# Editing a Nanobody Against bS6: Worked Questions

Target, small ribosomal subunit protein bS6 from Microgenomates group (possibly one domain of it): MINTFPFVMIITMRSYELTLILNAGLDKSSQEKVLTKIKKIIDDSGGKMGKVEEWGKRQLSYPIKKQKEGVYLLLTLELEGKEAKKIEEKLKLEESVLRHLLIRKE

Starting binder, a nanobody numbered sequentially from its first residue: EVQLVESGGGQVETGGSLRLSCQASGSTPSIYISAWFRQRPGKEREFVATIWASDGFTTYGSSVKGRFTISRDNAKSTVYLQMNSLKPEDTAVYYCYALSSRGRSWGQGTQVTVSS

Computed backbone of the complex, before any changes:
């Protein structure tokens, strides 16, 4: 029996921190739908959404999209580097996302 | 990791003011978001204020907005929390937080005690 080891394509995944401020006017079910949509965006890019940490509702120093309050969510992600900008572009289109910051970890 | 050192805590009477400082030390990467949290006696750690390095955007907890001000001095790698009109309910350990390319970092905390 000949054991052959096929060439395995190595996909370089990088760790990211994603900070989101979401519309605070969303009820819990709507917030869950937004998170599900964000997870789909990540999954469709070949990435993986990790842990979600919620800091809760906060007062903004100025209104964004006419909202005076926002909810902070902190996510860890694994992504191919080339997908990071595409994901940011999709997040900018999301009405419920008031601000985002995507940082590649060292 | 980013090393954060808080200072400026202490005791003060109701209505008084304190200024907390948080300095990043050593060889540090760019910090994108700085924040202050606090843990009041018998309570979970809670958000107080954030500042975003990109444009100075700030957010505040509802109980401190109008009384507390977060600010940065980029030249000194230092973040401040000016606390005015202090109340006994502000008594807590205050923690500095930073988000950078090295992830999330916390300071050791500094005690603030507001006497009635």
């Amino acid at each position: 029996m000949i054991n052959t080891f096929p060439f395995v394509m190595i996909i370089t995944m990088r760790s990211y921190e994603l900070t989101l401020i979401l519309n605070a006017g969303l009820d819990k079910s709507s917030q869950e739908k937004v998170l599900t949509k964000i997870k789909k965006i990540i999954d469709d890019s070949g990435g993986k959404m990790g842990k979600v940490e919620e800091w809760g509702k906060r007062q903004l120093s100025y209104p964004i999209k006419k909202q005076k309050e926002g909810v902070y969510l902190l996510l860890t992600l694994e992504l191919e580097g080339k997908e990071a900008k595409k994901i940011e572009e999709k997040l900018k289109l999301e009405e419920s996302v008031l601000r985002h910051l995507l940082i590649r970890k060292e | 990791e980013v090393q954060l050192v808080e200072s400026g805590g202490g005791q003060v009477e109701t209505g008084g003011s304190l200024r907390l400082s948080c300095q990043a030390s050593g060889s540090t990467p760019s910090i994108y978001i700085s924040a202050w949290f606090r843990q009041r006696p018998g309570k979970e750690r809670e958000f107080v204020a954030t500042i975003w390095a990109s444009d100075g955007f700030t957010t505040y907890g509802s109980s401190v907005k109008g009384r507390f001000t977060i600010s940065r001095d980029n030249a000194k790698s230092t973040v401040y929390l000016q606390m005015n009109s202090l109340k006994p309910e502000d008594t807590a350990v205050y923690y500095c937080y930073a988000l950078s390319s090295r992830g999330r970092s916390w300071g050791q905390g500094t005690q603030v005690t507001v006497s009635s």

Structures and outcomes alike are computed, not measured: each effect is read from a predicted structure and judged at the binding interface.

## 1. Candidate L99N

Leu99 sits in the binder's CDR3, where it packs against the target's Glu17 and Ile103. I'd be much obliged if you could tell me whether L99N improves the predicted affinity of this binder for the target.

Prediction: Yes, affinity improves, and L99N joins the parent sequence. Asn99 now hydrogen-bonds to the target's Glu17 and Lys105. A likely reason is polarity: an amide suits these two charged neighbors better than a purely greasy side chain does.

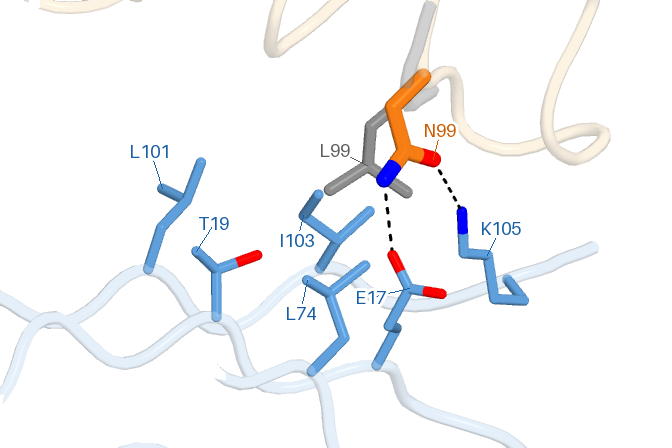
Close-up of L99N, with the old side chain in gray, the new one in orange and target residues including Glu17, Ile103 and Lys105 in blue. The close-ups each come from a single predicted structure, whose polar contacts are dashed; the discussion ignores those that don't recur across predictions.

## 2. Candidate T59I

Thr59, in the binder's CDR2, packs on the target's Arg58. Is predicted binding to the target diminished in the T59I variant?

Prediction: Yes, severely diminished, so the parent sequence keeps Thr59. The model settles on no trustworthy placement for this variant, leaving no new contacts to interpret. Ile59 cannot form the hydrogen bonds that threonine can, which may matter, but the contacts do not establish the cause.

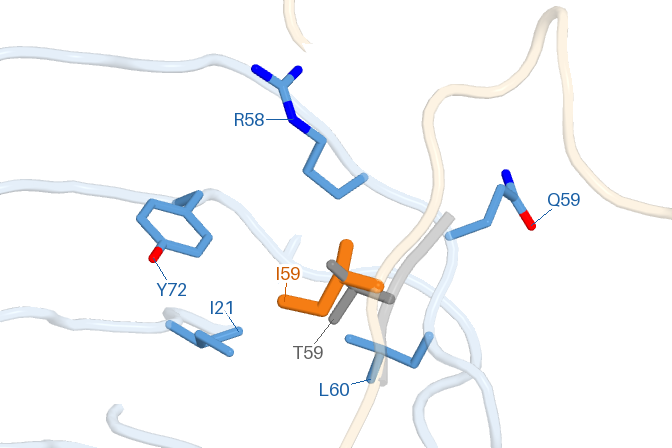
Close-up of T59I, with the target's Arg58, Gln59, Leu60 and Tyr72 among the residues drawn.

## 3. Candidate Y32R

Tyr32, in CDR1, rests on the target's Ile103. How should the Y32R variant be ranked against the parent sequence in predicted binding?

Prediction: About level with it, so the edit is not carried forward. Arg32 lies against the target's Leu101 and Ile103, and the binder's Arg102 gains packing on Glu106. The long arginine side chain probably replaces the tyrosine's nonpolar contact, while its charge finds no acidic partner here.

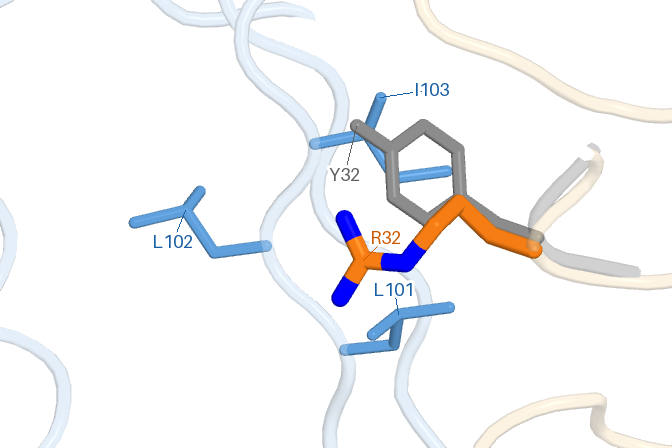
Close-up of Y32R beside the target's Leu101, Leu102 and Ile103.

## 4. Candidate D55Y, T59N, S101Q

Three edits arrive together. In CDR2, Asp55 forms a salt bridge with the target's Arg99, and Thr59 packs on Arg58. In CDR3, Ser101 packs on Glu106 and hydrogen-bonds to it, partly backbone to backbone. I'd be glad to know whether this trio improves the predicted affinity.

Prediction: No, affinity drops steeply, and the parent sequence stands. No reliable pose emerges, so the new side chains have no contacts worth reading. Replacing Asp55 with tyrosine removes the negative charge facing Arg99, a plausible contributor, but the trio cannot show which edit does the harm.

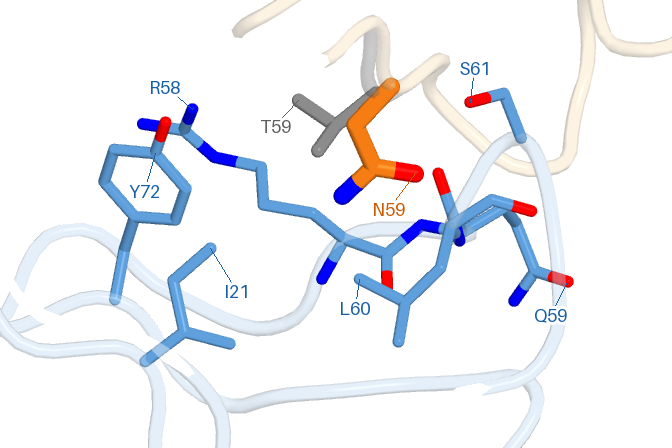
Close-up of T59N, with the variant laid onto the earlier design's pose near the target's Arg58, Gln59, Leu60 and Tyr72.

## 5. Candidate N99G

Asn99, in CDR3, hydrogen-bonds to the target's Glu17 and Lys105. Does the N99G variant show diminished predicted binding?

Prediction: Yes, greatly diminished, and Asn99 stays in the parent sequence. Gly99 makes no lasting contact with the target, although the binder's Arg102 gains packing on Glu106. With no side chain, glycine cannot replace the lost polar contacts, which probably accounts for much of the fall.

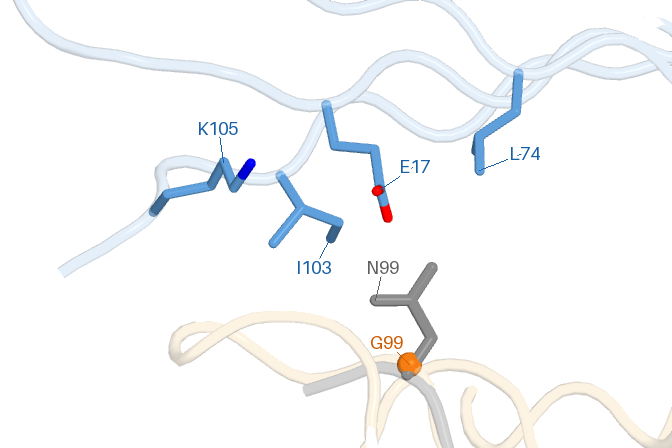
Close-up of N99G, with the target's Glu17, Leu74, Ile103 and Lys105 drawn.

## 6. Candidate T59H

Back in CDR2, Thr59 still packs on the target's Arg58. Where should the T59H variant rank against the parent sequence in predicted binding?

Prediction: Far below it, so Thr59 is kept. Again the model commits to no dependable pose. Histidine is polar but much bulkier than threonine, and its size may be a poor fit here; without trustworthy contacts, that remains a guess.

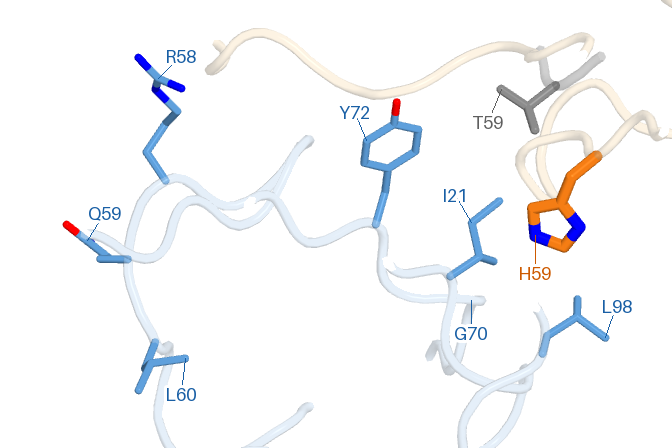
Close-up of T59H, with the target's Arg58, Gln59, Leu60 and Tyr72 among the residues drawn.

## 7. Candidate W52Y

Trp52, in CDR2, has a broad footprint: it packs on the target's Thr19, Ile21, Tyr72, Arg99, His100 and Leu101, and hydrogen-bonds to Tyr72. I'd be much obliged to learn whether W52Y improves the predicted affinity.

Prediction: Yes, affinity improves, and W52Y joins the parent sequence. Tyr52 touches less of the target, packing only on Arg99 and Leu101, while the binder's Thr50 gains a hydrogen bond to Arg58. The smaller aromatic ring may ease crowding, but the contact changes alone do not explain the gain.

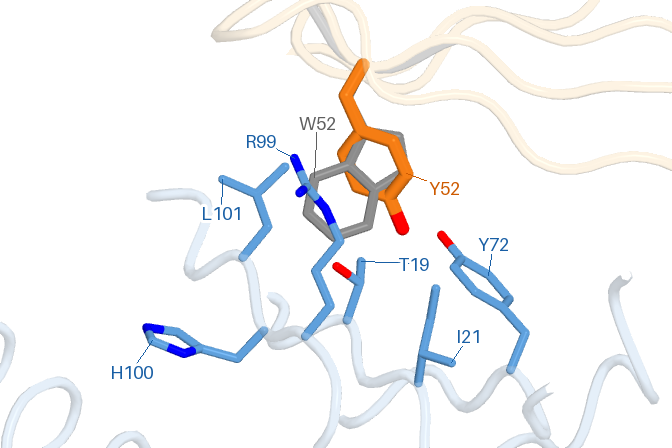
Close-up of W52Y, with the target's Thr19, Ile21, Tyr72, Arg99, His100 and Leu101 drawn.

## 8. Candidate F57L

Phe57, in CDR2, packs on the target's Leu60, Tyr62, Ile64 and Arg99. Is predicted binding diminished in the F57L variant?

Prediction: Yes, diminished, and Phe57 remains. Leu57 keeps Tyr62 and Arg99 but loses Leu60 and Ile64. Leucine is nonpolar too, yet it is smaller and lacks the aromatic ring, so it probably covers this patch less fully.

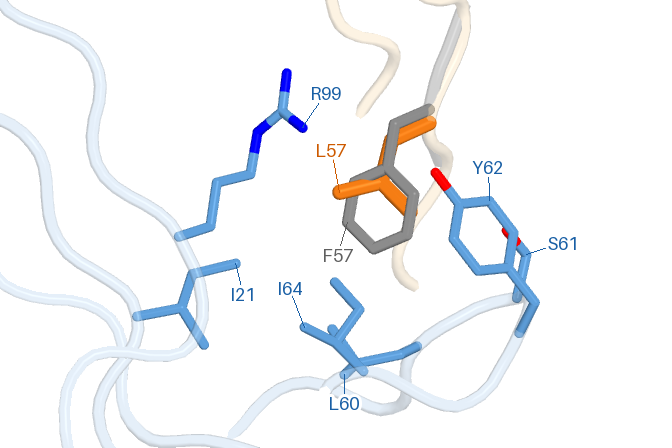
Close-up of F57L, with the target's Leu60, Tyr62, Ile64 and Arg99 among the residues drawn.

## 9. Candidate T59M

With Tyr52 now in the parent sequence, Thr59 packs on the target's Arg58 and Leu60. How should the T59M variant be ranked against that parent in predicted binding?

Prediction: Roughly level, so the edit is not carried forward. Met59 keeps both contacts and adds Ile21, while the binder's Thr50 loses its hydrogen bond to Arg58. The extra nonpolar contact and the lost polar one may offset each other.

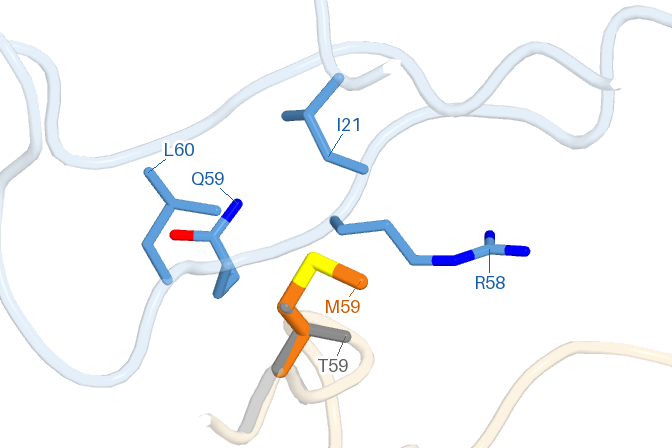
Close-up of T59M, with the target's Ile21, Arg58, Gln59 and Leu60 drawn.

## 10. Candidate F57W

Phe57 still covers the target's Leu60, Tyr62, Ile64 and Arg99. Can you say whether F57W improves the predicted affinity?

Prediction: No, affinity falls sharply, and Phe57 is retained. The model gives no pose firm enough to show what Trp57 touches. Tryptophan keeps the aromatic character but is larger, so excess bulk is a reasonable suspicion.

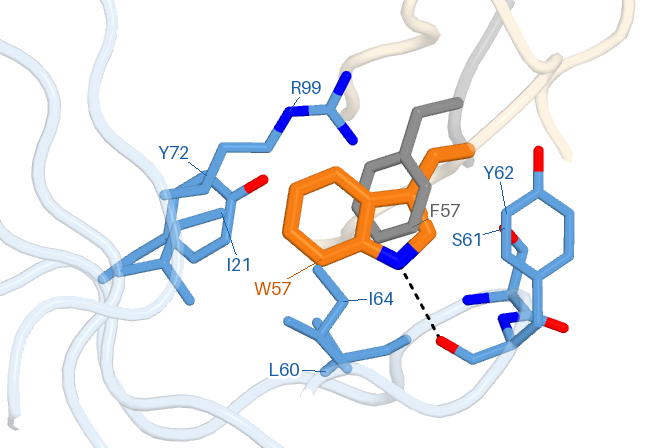
Close-up of F57W, with the target's Leu60, Tyr62, Ile64 and Arg99 among the residues drawn.

## 11. Candidate F57M

The same phenylalanine, with the same four target contacts, now gives way to a flexible, nonpolar side chain. Is predicted binding diminished in the F57M variant?

Prediction: Yes, heavily diminished, and the parent sequence is unchanged. Met57 still packs on the target's Leu60, Tyr62, Ile64 and Arg99, so the contact list does not explain the loss. The missing aromatic ring is one possible reason.

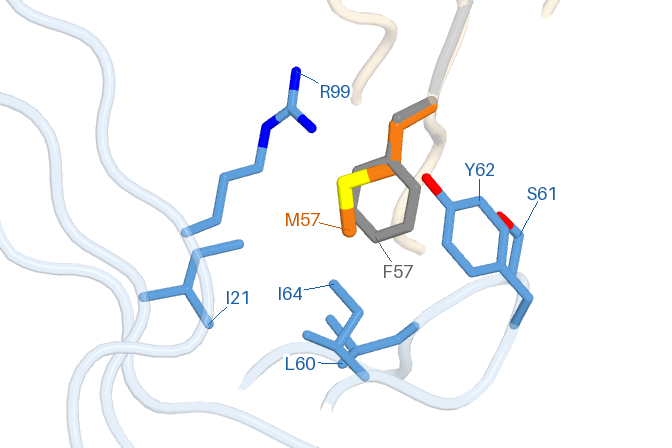
Close-up of F57M, with the target's Leu60, Tyr62, Ile64 and Arg99 among the residues drawn.

## 12. Candidate Y97F, N99H, S100G

All three edits fall in CDR3. Tyr97 packs on the target's Trp55, Asn99 hydrogen-bonds to Glu17 and Lys105, and the backbone of Ser100 hydrogen-bonds to Lys105. How does this trio rank against the parent sequence in predicted binding?

Prediction: Above it, and all three edits join the parent sequence. Phe97 keeps its packing on Trp55. His99 retains a hydrogen bond to Glu17 and packs on Glu17, Leu74 and Ile103, while Gly100 makes only a marginal contact with Ile103. Histidine's mix of polarity and ring surface may help, but the credit belongs to the trio.

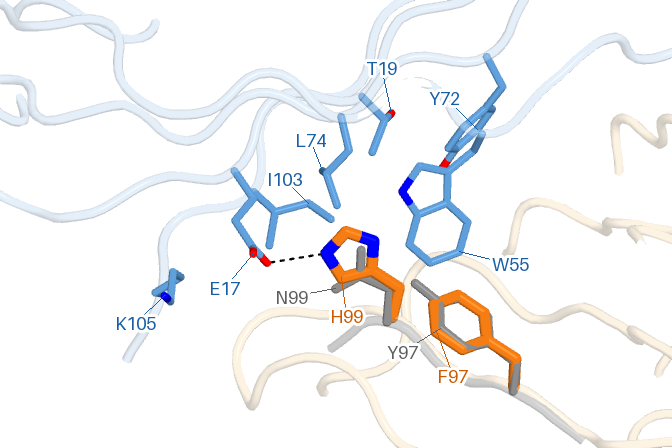
Close-up of N99H and Y97F, with the target's Glu17, Trp55, Leu74, Ile103 and Lys105 among the residues drawn.

## 13. Candidate H99L

His99 hydrogen-bonds to the target's Glu17 and packs on Glu17, Leu74 and Ile103. I'd be grateful to know whether H99L improves the predicted affinity.

Prediction: No, affinity drops markedly, and His99 stays. Leu99 still packs on Glu17 and Ile103, but the binder shifts, and hydrogen bonds from its Thr50 and Thr58 disappear. Leucine cannot make the polar contact with Glu17, a likely part of the loss.

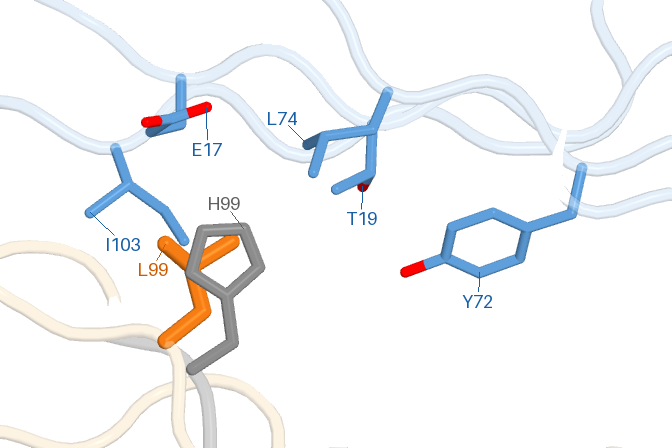
Close-up of H99L, with the target's Glu17, Leu74 and Ile103 among the residues drawn.

## 14. Candidate S54T

Ser54, in CDR2, lies at the margin, with only a faint contact to the target's Arg99. Is predicted binding diminished in the S54T variant?

Prediction: No, it is essentially undiminished, though not improved, so Ser54 stays. Thr54 grazes Arg99 and Leu101. The edit adds one methyl group where there is little contact to alter, which fits the flat result.

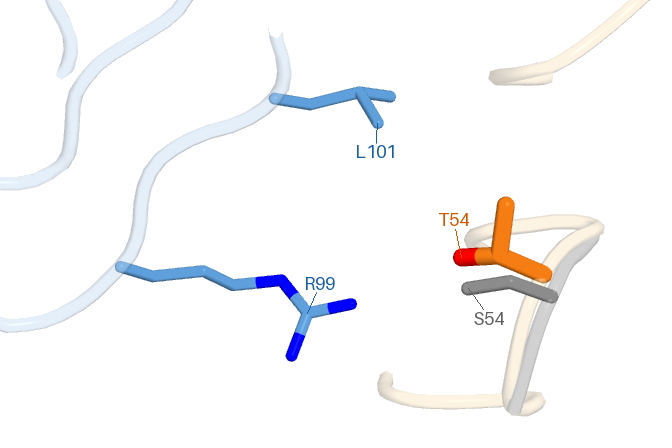
Close-up of S54T beside the target's Arg99 and Leu101.

## 15. Candidate H99L, G100S, R104Q

This CDR3 trio replaces His99, with its contacts to the target's Glu17, Leu74 and Ile103; Gly100, which only grazes Ile103; and Arg104, which forms salt bridges with Glu17 and Glu53 and packs on Leu74. How should it be ranked against the parent sequence in predicted binding?

Prediction: Far below, so none of the edits is carried forward. The binder shifts, and none of the three new residues holds a steady contact with the target. Neutral glutamine cannot form arginine's salt bridges, a probable contributor. Still, H99L alone already brings a large predicted loss, so the share due to the other edits is unclear.

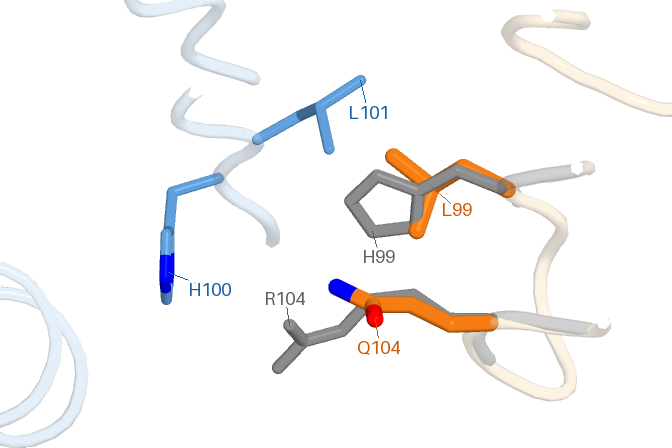
Close-up of H99L and R104Q, with the old binder laid onto the new pose near the target's His100 and Leu101.

## 16. Candidate F57W, in the newer parent

F57W returns, now alongside Phe97, His99 and Gly100. Phe57 has the same contacts as before: the target's Leu60, Tyr62, Ile64 and Arg99. Does the edit improve predicted affinity in this setting?

Prediction: No, affinity drops, and Phe57 remains. This time Trp57 is placed clearly: it keeps all four contacts and adds Ile21, while the binder's Arg102 loses its packing on Glu106. More contact does not bring a better prediction, consistent with tryptophan being too large here.

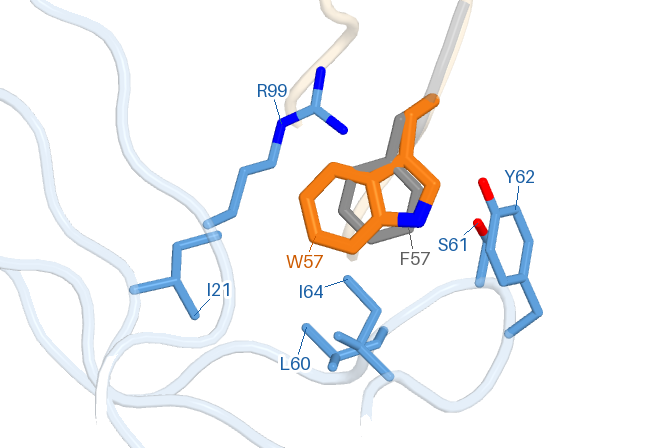
Close-up of F57W in the newer parent, with the target's Ile21, Leu60, Tyr62, Ile64 and Arg99 among the residues drawn.

## 17. Candidate F57G

Here the whole Phe57 side chain is removed, along with whatever it contributes against the target's Leu60, Tyr62, Ile64 and Arg99. Is predicted binding diminished in the F57G variant?

Prediction: Yes, profoundly diminished, and the parent sequence stands. No credible pose is found. Glycine offers no side chain to cover this largely nonpolar patch, which probably explains much of the loss.

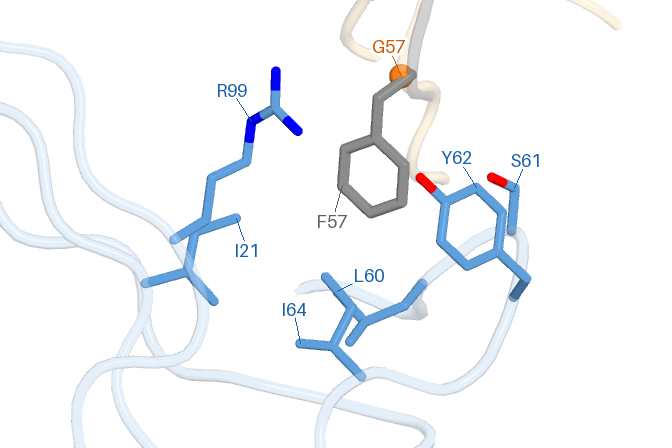
Close-up of F57G, with the variant laid onto the earlier design's pose near the target's Leu60, Tyr62, Ile64 and Arg99.

## 18. Candidate Y32D, T50V, F57N

Tyr32, in CDR1, packs on the target's Leu101 and Ile103. In CDR2, Thr50 hydrogen-bonds to Arg58, and Phe57 covers Leu60, Tyr62, Ile64 and Arg99. Where does this trio rank against the parent sequence in predicted binding?

Prediction: Far below it, and no edit is kept. The model offers no reliable pose. Asparagine is a small, polar substitute for Phe57, a plausible source of harm, but the three effects cannot be separated.

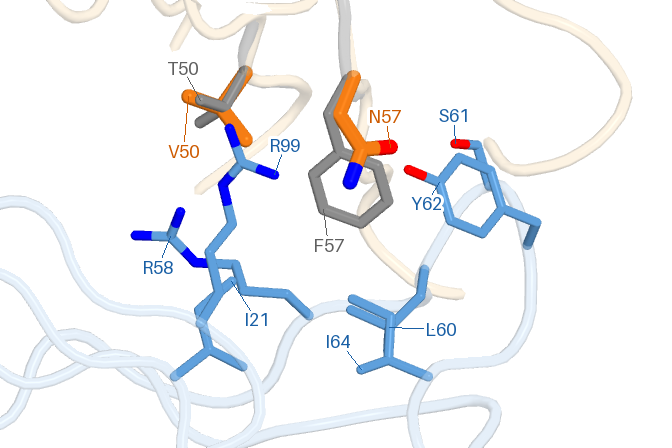
Close-up of F57N and T50V, with the variant laid onto the earlier design's pose near the target's Arg58, Leu60, Tyr62, Ile64 and Arg99.

## The best design and what this target wants

The overall best is the parent sequence left standing, which carries W52Y, Y97F, L99H and S100G relative to the start. Its predicted binding is far better than the starting binder's.

Final binder: EVQLVESGGGQVETGGSLRLSCQASGSTPSIYISAWFRQRPGKEREFVATIYASDGFTTYGSSVKGRFTISRDNAKSTVYLQMNSLKPEDTAVYYCFAHGSRGRSWGQGTQVTVSS

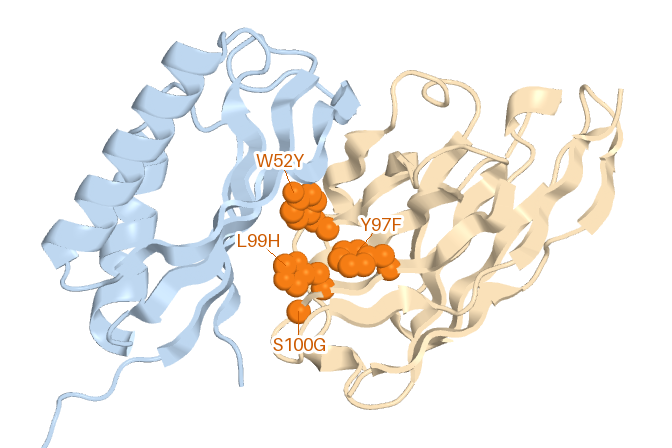
The whole final complex, with the target in pale blue, the binder in pale orange and the side chains that differ from the start as orange spheres.

The predictions favor phenylalanine at binder position 57, against the target's Leu60, Tyr62, Ile64 and Arg99. Leucine, methionine, tryptophan and glycine all do worse there, even when the contacts survive, so avoid both trimming and enlarging this side chain.

At position 99, they favor a polar side chain that can reach the target's Glu17. Asparagine beats leucine, and histidine does well in a combined edit; glycine and a return to leucine both cost heavily.

Charge pairing also appears valuable: the binder's Asp55 faces Arg99, Arg104 faces Glu17 and Glu53, and Arg102 faces Glu106. Asp55 and Arg104 are replaced only within failing groups, and Arg102 is never edited, so their individual worth is inferred.

Tyrosine is favored over tryptophan at position 52, and an aromatic residue at 97 suits the target's Trp55. Position 59 is selective: threonine and methionine serve about equally, whereas isoleucine and histidine fare badly in an earlier parent. Positions 32 and 54 look more forgiving, since Y32R and S54T change little. Finally, Thr58, Tyr60 and Ser101 pair with the target through their backbones, so edits nearby are best kept from disturbing the chain's path.